Client: The target is the transcription elongation factor GreA from Gryllotalpicola: MSQETTVTFLTQEAYDRLNDELTYLETTGRIEIAKRIEVAREEGDLKENGGYHAAKDQQGVQEARIVTIKSLLAHSKVGVAPESNGIVEPGTLVTAVIAGAEDTFVVGNREIAKDSEYSVYSEQSPIGAAILGLKIGDKTSYTAPNGRDIAVEITDVQTWTGQ

The starting design is a 66-residue minibinder: QRFIFLLQMLLVIPELERFGKEYDFRPLVEEFRRQAYEKFEAGEFKSIDQVQDLAEEYKILIRADQ

Structure prediction before any mutation:
Amino acid sequence: MSQETTVTFLTQEAYDRLNDELTYLETTGRIEIAKRIEVAREEGDLKENGGYHAAKDQQGVQEARIVTIKSLLAHSKVGVAPESNGIVEPGTLVTAVIAGAEDTFVVGNREIAKDSEYSVYSEQSPIGAAILGLKIGDKTSYTAPNGRDIAVEITDVQTWTGQ
Amino acid sequence: QRFIFLLQMLLVIPELERFGKEYDFRPLVEEFRRQAYEKFEAGEFKSIDQVQDLAEEYKILIRADQ
């Protein structure tokens, strides 16, 4: 179905970082959270133990992250970001005026810019979908989730280099 | 698995609350919460990135209102 056929652009740096995170979560991460659960269990009645429930919730978050990383790595296209041709595409650093305020952001999967200070807008998000394929100087608008129309003008597009 | 979407919503709500702390943006955060739960109940989330995408759109709205 549609969800298993999505191919995601990843930089090599993002792919390697995700693989390292997966290794940590599957080994050390699992051991550490299991120890936290065991320590919390030893401190009292499980029904009234907020520390136990918090540790169980964190375990669930970590296991979900493992599933997400595995899927992303299995369905990714790894490479260098596209050479800038002034067109908004996954792997580009875009500057735009959004609702009258200038912002600079990365278009693509959040993992390609995880350690950066830039916001990331995915190609499936309302703003990302509205601006994909636009070039420097193009203007558009889109409807935000609450029904408000948001004006966007593309003012610069560069290759995302990871920094 | 629908459970992972609920977990992602629990992670992003506090982030959005902190993002709006300089002004009283509670109405927009409440809109996010309502829309996210409606989409969750309707089975409209297909990936956890869609939960984050909704949060980022609400950050745009909060920024636009300052």
């Amino acid at each position: 179905m549609s969800q298993e056929t999505t191919v995601t652009f990843l930089t090599q740096e993002a792919y390697d970082r995700l693989n390292d995170e997966l290794t940590y979560l599957e080994t050390t991460g699992r051991i550490e959270i299991a120890k936290r659960i065991e320590v919390a269990r030893e401190e009292g009645d499980l029904k009234e133990n907020g520390g136990y429930h918090a540790a169980k919730d964190q375990q669930g978050v970590q296991e979900a992250r493992i599933v997400t990383i595995k899927s992303l790595l299995a369905h990714s296209k790894v490479g260098v970001a596209p050479e800038s041709n002034g067109i908004v595409e996954p792997g580009t650093l875009v500057t735009a005026v959004i609702a009258g305020a200038e912002d600079t952001f990365v278009v693509g999967n959040r993992e390609i810019a995880k350690d950066s200070e830039y916001s990331v807008y995915s190609e499936q998000s309302p703003i990302g979908a509205a601006i994909l394929g636009l070039k420097i100087g193009d203007k558009t608008s889109y409807t935000a989730p609450n029904g408000r129309d948001i004006a966007v003008e593309i003012t610069d597009v560069q290759t995302w280099t990871g920094q | 698995q629908r459970f992972i979407f609920l977990l992602q919503m629990l992670l992003v709500i506090p982030e959005l609350e902190r993002f709006g702390k300089e002004y009283d943006f509670r109405p927009l955060v409440e809109e996010f919460r309502r829309q996210a739960y409606e989409k969750f109940e309707a089975g409209e989330f297909k990936s956890i990135d869609q939960v984050q995408d909704l949060a980022e759109e609400y950050k745009i709205l909060i920024r636009a209102d300052q």

Where does it sit?

Consultant: Its third helix lies across target Y121, P126, I127, Y142 and P145, with salt bridges to target D103, R110 and R148 around that patch. Helix 2 meets the target loop at P145 and N146, and helix 1 rests on a target helix at V61 and A64. All structures and outcomes here are computed by a model, with no confirmation from experiment.

Client: What does I48P/I60Y do to the binder's third helix?

Consultant: I48 has no steady target contact, while I60 packs against target Y121 and I127. The pair is predicted to be strongly deleterious, so the starting design stays. The model cannot place the binder with confidence. Tyrosine may crowd the hydrophobic patch, or proline may disturb the helix.

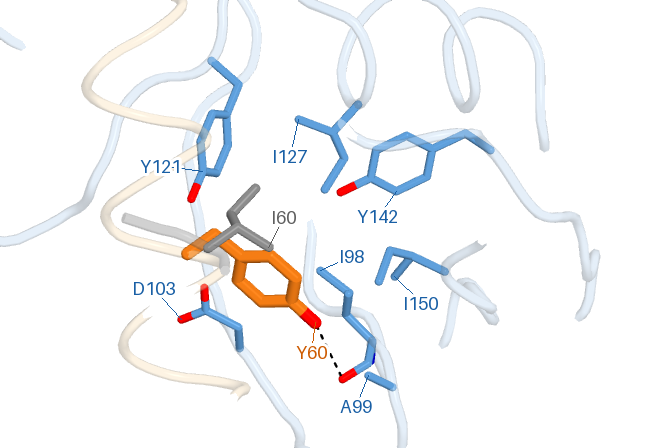
Binder I60Y near target Y121, I127 and Y142, with the old side chain gray, the new one orange and target residues blue. Here and below, any dashes link polar atoms that lie close in one sampled model; a bond that most other predictions lack is treated as absent in the text.

Client: And F3Y/Q52H?

Consultant: F3, in helix 1, makes no lasting contact, and Q52, in helix 3, lies against target R110. The modelled interaction gets stronger, and this becomes the best design so far. Y3 packs against target D57 and hydrogen-bonds to it, while H52 stays on target R110. The added hydroxyl is a plausible cause, though neither change is tested alone.

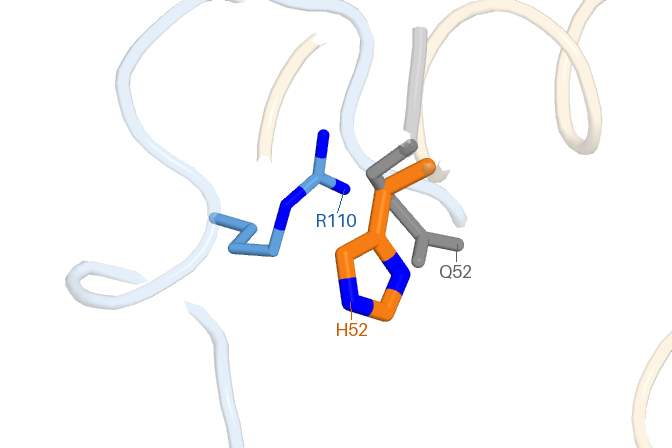
Binder Q52H beside target R110.

Client: With those carried forward, what about Q8W/E57F?

Consultant: Q8 only grazes target V61 and A64. Binder E57 nestles among target P126, I127, Y142 and P145, hydrogen-bonding to Y142 and the I127 backbone. This design is computed to be highly unfavorable and is dropped. No reliable pose emerges. A phenyl ring cannot make those hydrogen bonds and may not fit, although the bulky tryptophan could also contribute.

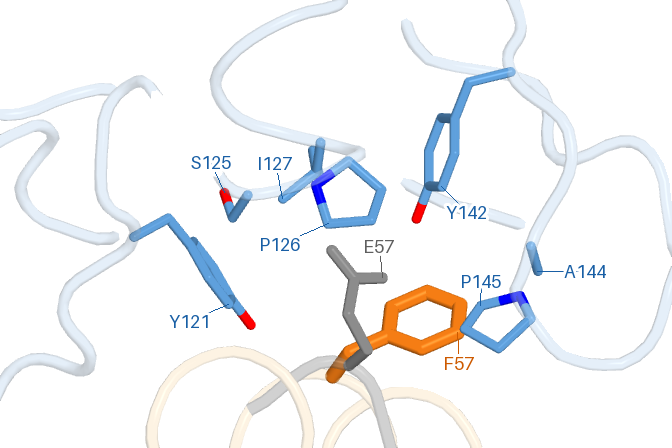
Binder E57F among target P126, I127, Y142 and P145.

Client: How does Q35K/E57D fare?

Consultant: Q35, in helix 2, touches target P145 and hydrogen-bonds to its backbone, and E57 sits as just described. Binding is predicted to weaken, so neither change is kept. K35 merely brushes P145. The binder's new aspartate still touches target P126 and P145 but makes no hydrogen bond to the target, probably because it is one carbon too short.

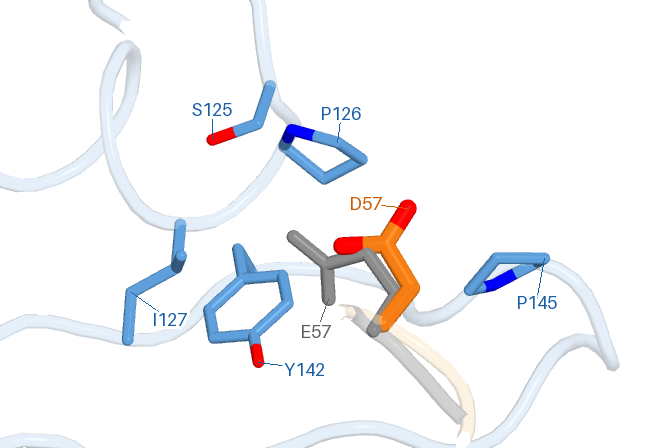
Binder E57D with target P126, I127, Y142 and P145.

Client: What happens with L28F/D53E?

Consultant: L28, in helix 2, hardly reaches target N146. D53, in helix 3, hydrogen-bonds to target S122 and rests on S125. By the model, this design is much less likely to bind than the best design so far. Yet E53 keeps those contacts and F28 remains marginal, so the contacts do not explain the loss.

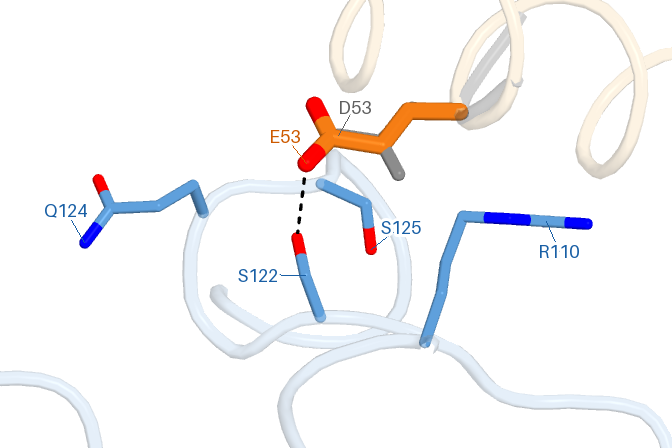
Binder D53E near target R110, S122 and S125.

Client: And E31R/D53N?

Consultant: In the best design so far, E31 in helix 2 only skims target N146, while D53 holds target S122 and S125. The changes are computed to be unfavorable and are left behind. R31 packs against N146, and N53 keeps S125 but loses the S122 hydrogen bond. That bond may matter, but the E53 design kept it and still suffered, so it is no guarantee.

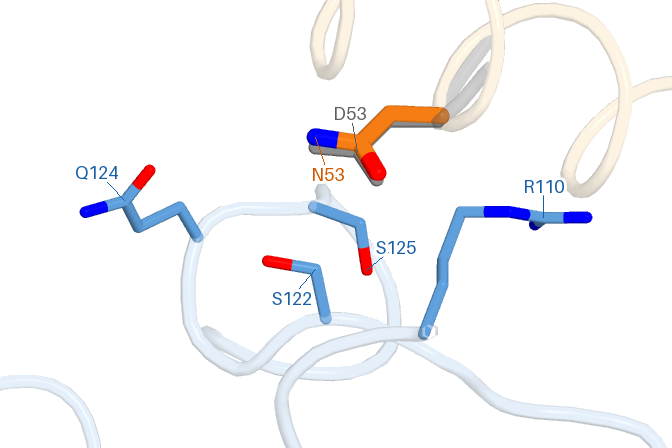
Binder D53N near target R110, S122 and S125.

Client: What about I4Q/L11Y in helix 1?

Consultant: I4 sits on target G60 and V61, and L11 has no stable partner on the target. The modelled interaction gets much weaker, and both changes are discarded. Q4 hydrogen-bonds to the target G60 backbone and packs against target A64, Y11 finds no steady contact, and binder R63 picks up target A101. A surface hydrogen bond competes with water, so it may be a poor trade for isoleucine's nonpolar packing.

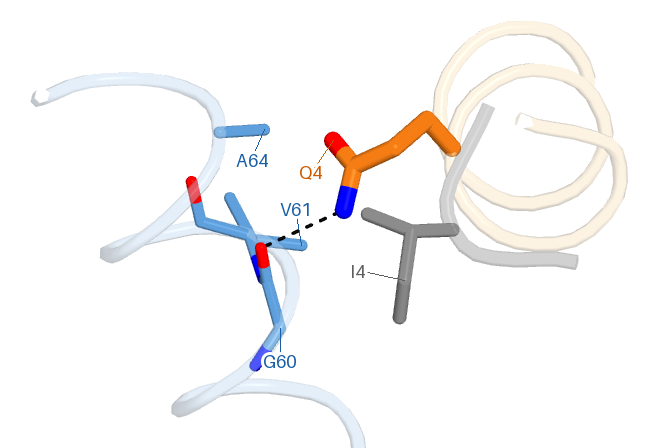
Binder I4Q against target G60, V61 and A64.

Client: What does E56W/A64V do in helix 3?

Consultant: E56 leans on target Y121, and binder A64 lightly touches target A99 and R148. The pair is predicted to weaken binding greatly and is not kept. W56 still meets Y121 and V64 settles on A99, while binder I4 loses target G60. Removing an acid near target R110 may be costly, or the added bulk may shift the binder.

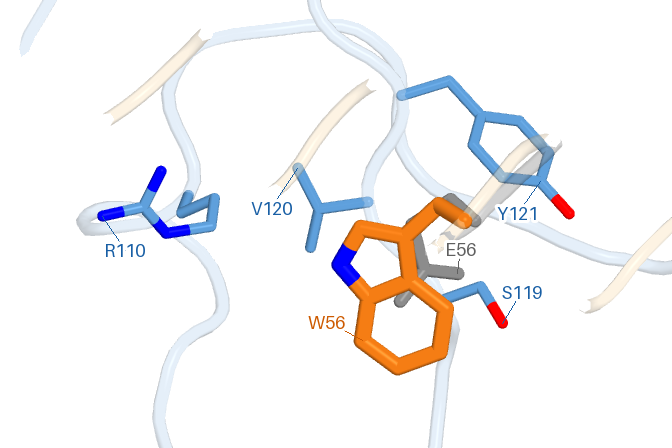
Binder E56W beside target R110 and Y121.

Client: And Y23P/P27G in helix 2?

Consultant: Neither Y23 nor P27 has a steady target contact. The changes are predicted to be beneficial, and they join F3Y/Q52H in the best design so far. The new residues also stay off the target, but binder E31 gains a hydrogen bond to target N146, and binder E56 a salt bridge to target R110. Proline suits the start of a helix better than its interior, so moving it earlier may let helix 2 settle differently.

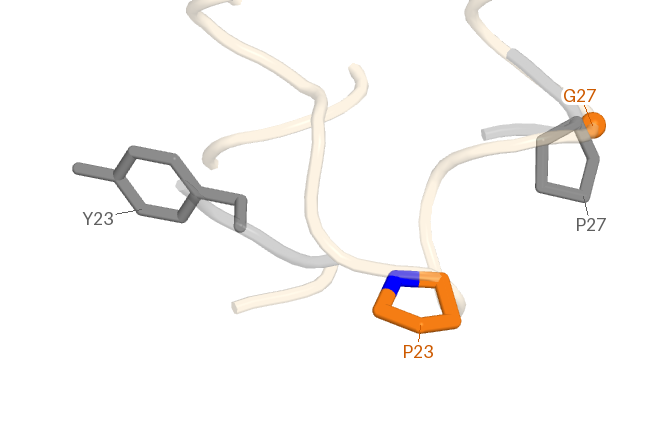
Binder Y23P/P27G, with the old binder laid onto the new pose and no target residue close enough to draw.

Client: From there, what about D49Y/H52R?

Consultant: Both are early in helix 3, where D49 grazes target R110 and H52 now packs against it with a hydrogen bond. The result is computed to be very unfavorable, and the design is set aside. Y49 reaches target T68 and hydrogen-bonds to target E111, but R52 puts a positive charge next to R110. Helix 1 also loses contact with target D57 and G60. Charge repulsion plausibly outweighs anything the tyrosine adds.

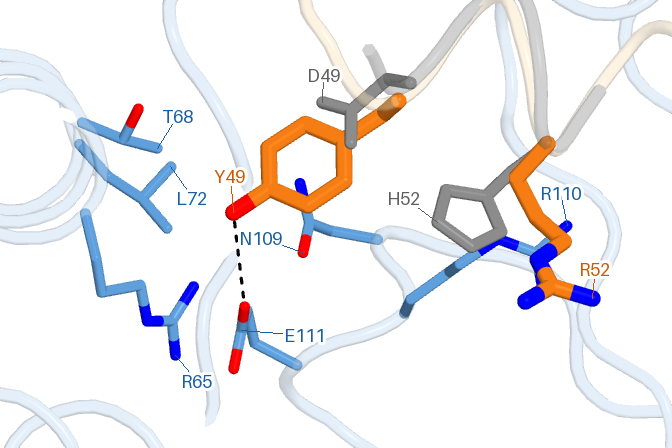
Binder D49Y/H52R with target T68, R110 and E111.

Client: How about Y3F/L7Q?

Consultant: Y3 hydrogen-bonds to target D57, and L7, a helical turn along, covers target D57 and V61. This design is far less likely to bind, by the model, so Y3 and L7 stay. F3 packs against D57 and V61 without the hydrogen bond, Q7 scarcely reaches V61, and the salt bridge to target R110 passes from binder E56 to D49. Losing the hydroxyl and the leucine together probably loosens helix 1.

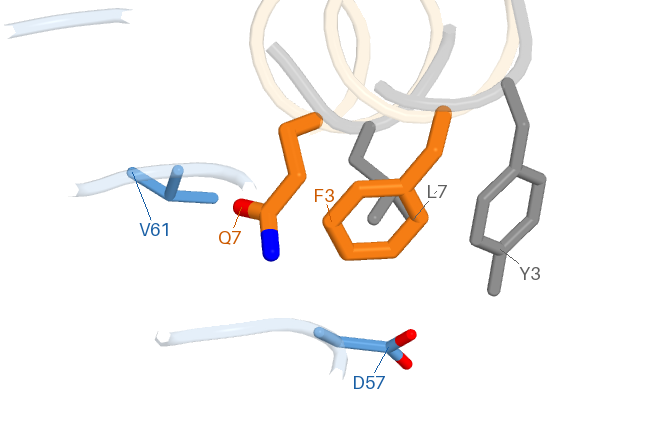
Binder Y3F/L7Q facing target D57 and V61.

Client: What comes of Q35V/D53N?

Consultant: Q35 hydrogen-bonds to the target P145 backbone, and D53 to target S122. The pair is predicted to be strongly deleterious and is dropped. V35, with no polar side chain, loses steady contact, and N53 again keeps only target S125. Binder E56 also loses its salt bridge as D49 gains one. Both N53 designs lack the S122 bond, suggesting that the charged aspartate is the better acceptor, though its share of the loss is unknown.

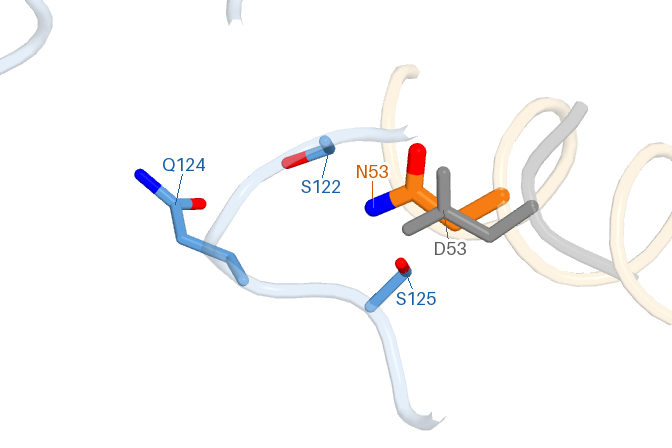
Binder D53N beside target S122, Q124 and S125.

Client: And L61D/R63N, late in helix 3?

Consultant: L61 lies on target A144, N146 and R148. R63 forms a salt bridge with target D103 and hydrogen-bonds to target S119 and Y121. The modelled interaction gets far weaker, so both residues are retained. The binder no longer has a dependable placement. Aspartate lacks leucine's nonpolar surface and asparagine lacks arginine's reach and charge, and either could be responsible.

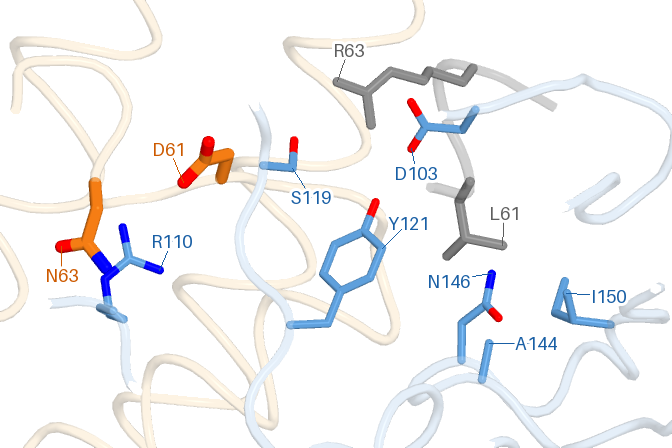
Binder L61D/R63N laid onto the earlier design's pose, near target D103, S119, Y121, A144 and N146.

Client: What about I60Y/L61W?

Consultant: I60 rests on target Y121 and I127, and L61 on the target stretch from A144 to R148. Binding is predicted to weaken sharply, and the design is discarded. The model finds no convincing pose, as with the earlier design containing I60Y. Large aromatic rings may keep helix 3 from lying close to the target.

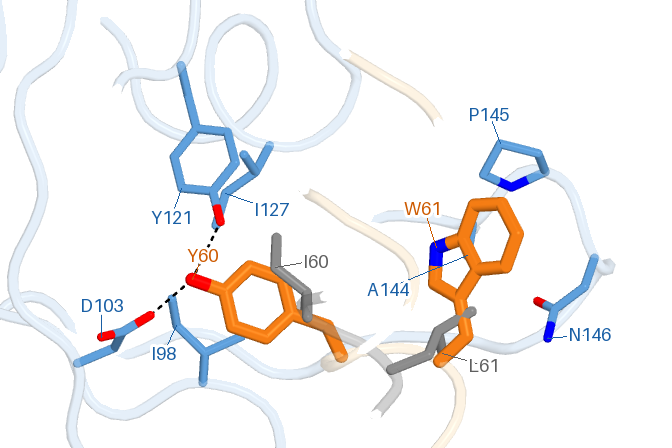
Binder I60Y/L61W near target Y121, I127, A144 and N146.

Client: And I60M/L61K at the same positions?

Consultant: These replace the same packing, on target Y121 and I127 and around target A144. They are computed to be highly unfavorable and are not carried forward. Again the pose is uncertain. Methionine is hydrophobic but more flexible than isoleucine, and lysine would bring a positive charge toward target R148, so either might unsettle the helix.

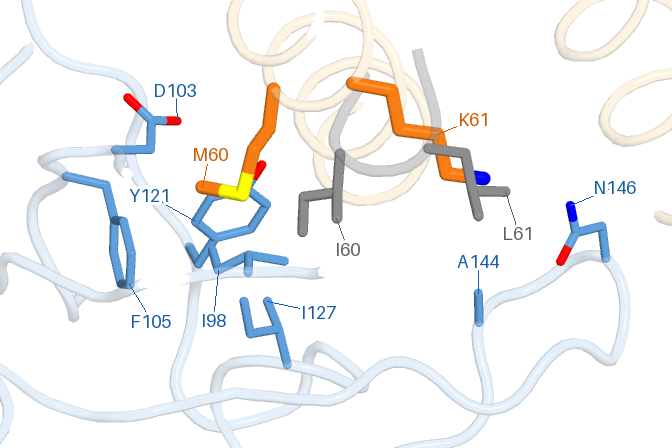
Binder I60M/L61K with target Y121, I127, A144 and N146.

Client: How does Q8V/I60V compare?

Consultant: Q8 just brushes target A64, while I60 is seated against target Y121 and I127. By the model, the design is much less likely to bind, and the best design so far stands. V8 has no steady contact, and V60 only skims target I98, Y121, I127, Y142 and I150. Binder Y3, I4 and L7 lose contacts too. Valine may underfill the patch, which together with the tyrosine and methionine designs suggests a need for isoleucine's particular shape.

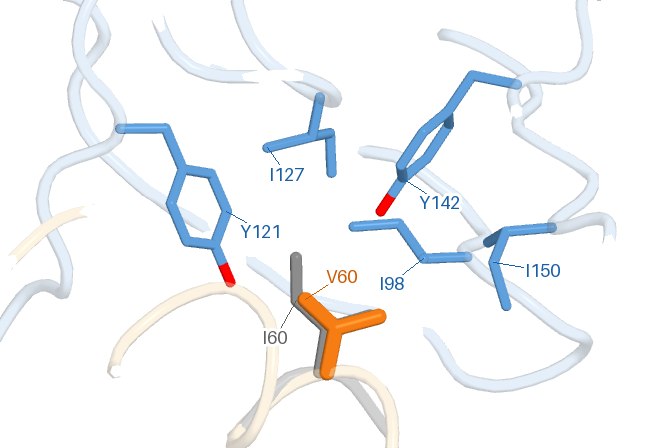
Binder I60V among target I98, Y121, I127, Y142 and I150.

Client: What does L7R/L54V do?

Consultant: L7 packs against target D57 and V61, and L54, in helix 3, against target P145. The changes are predicted to be very deleterious, so both leucines stay. Neither new residue holds a steady contact, even though target D57 could in principle pair with an arginine. Binder I4, E56 and R63 also lose contacts. The likely cost is lost nonpolar packing, in either helix or both.

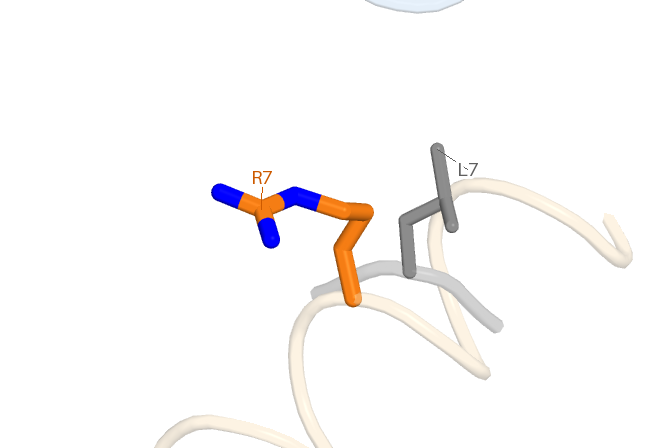
Binder L7R, with the old binder laid onto the new pose and no target residue near enough to draw.

Client: And E31L/E57Q?

Consultant: E31 hydrogen-bonds to target N146, and E57 to target Y142 and the I127 backbone. The pair is predicted to be neutral, so the best design so far is unchanged. L31 packs against N146. Q57 loses the backbone bond but keeps the one to Y142, along with packing on target P126, I127 and P145. Set beside the aspartate and phenylalanine designs, this suggests that length and a polar tip matter more here than charge.

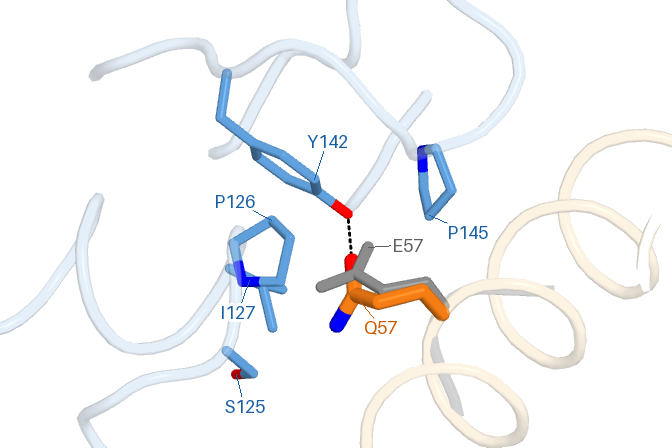
Binder E57Q among target P126, I127, Y142 and P145.

Client: Which design is best overall?

Consultant: The one carrying F3Y/Y23P/P27G/Q52H, which has a confidently modelled interface and is predicted to bind much more strongly than the start: QRYIFLLQMLLVIPELERFGKEPDFRGLVEEFRRQAYEKFEAGEFKSIDQVHDLAEEYKILIRADQ

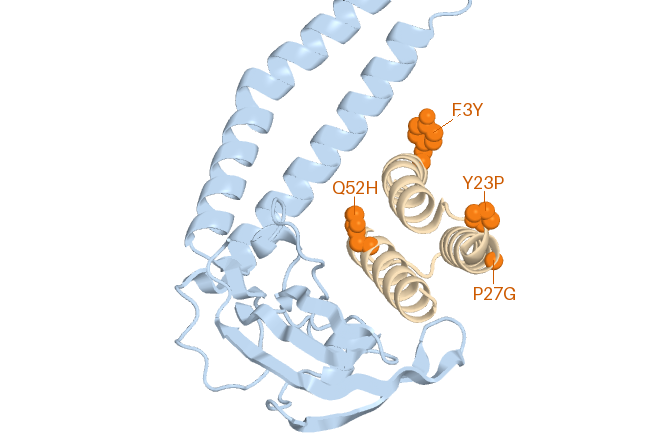
The final complex, with the target pale blue, the binder pale orange and the side chains of F3Y/Y23P/P27G/Q52H as orange spheres.

Client: What does this target want from a binder?

Consultant: The changes come in pairs, so preferences at single positions are inferences. The predictions favor an interface carried by the binder's third helix, with isoleucine at 60 on target Y121 and I127, and leucines at 54 and 61 around the target's P145 loop. Binder position 57 suits a side chain of glutamate or glutamine length that can hydrogen-bond to target Y142. Around this core, they favor binder D53 at target S122, H52 and E56 at target R110, and R63 at target D103.

In helix 1 they favor tyrosine at 3 for target D57, and aliphatic residues at 4 and 7 against target V61. In helix 2 they favor Q35 at the target P145 backbone and the P23 and G27 pair away from the interface, while position 31 appears to tolerate leucine. They disfavor aromatic rings at binder 57, 60 and 61, shorter side chains at 54, 57 and 60, polar or charged replacements at 4, 7 and 61, and a positive charge facing target R110.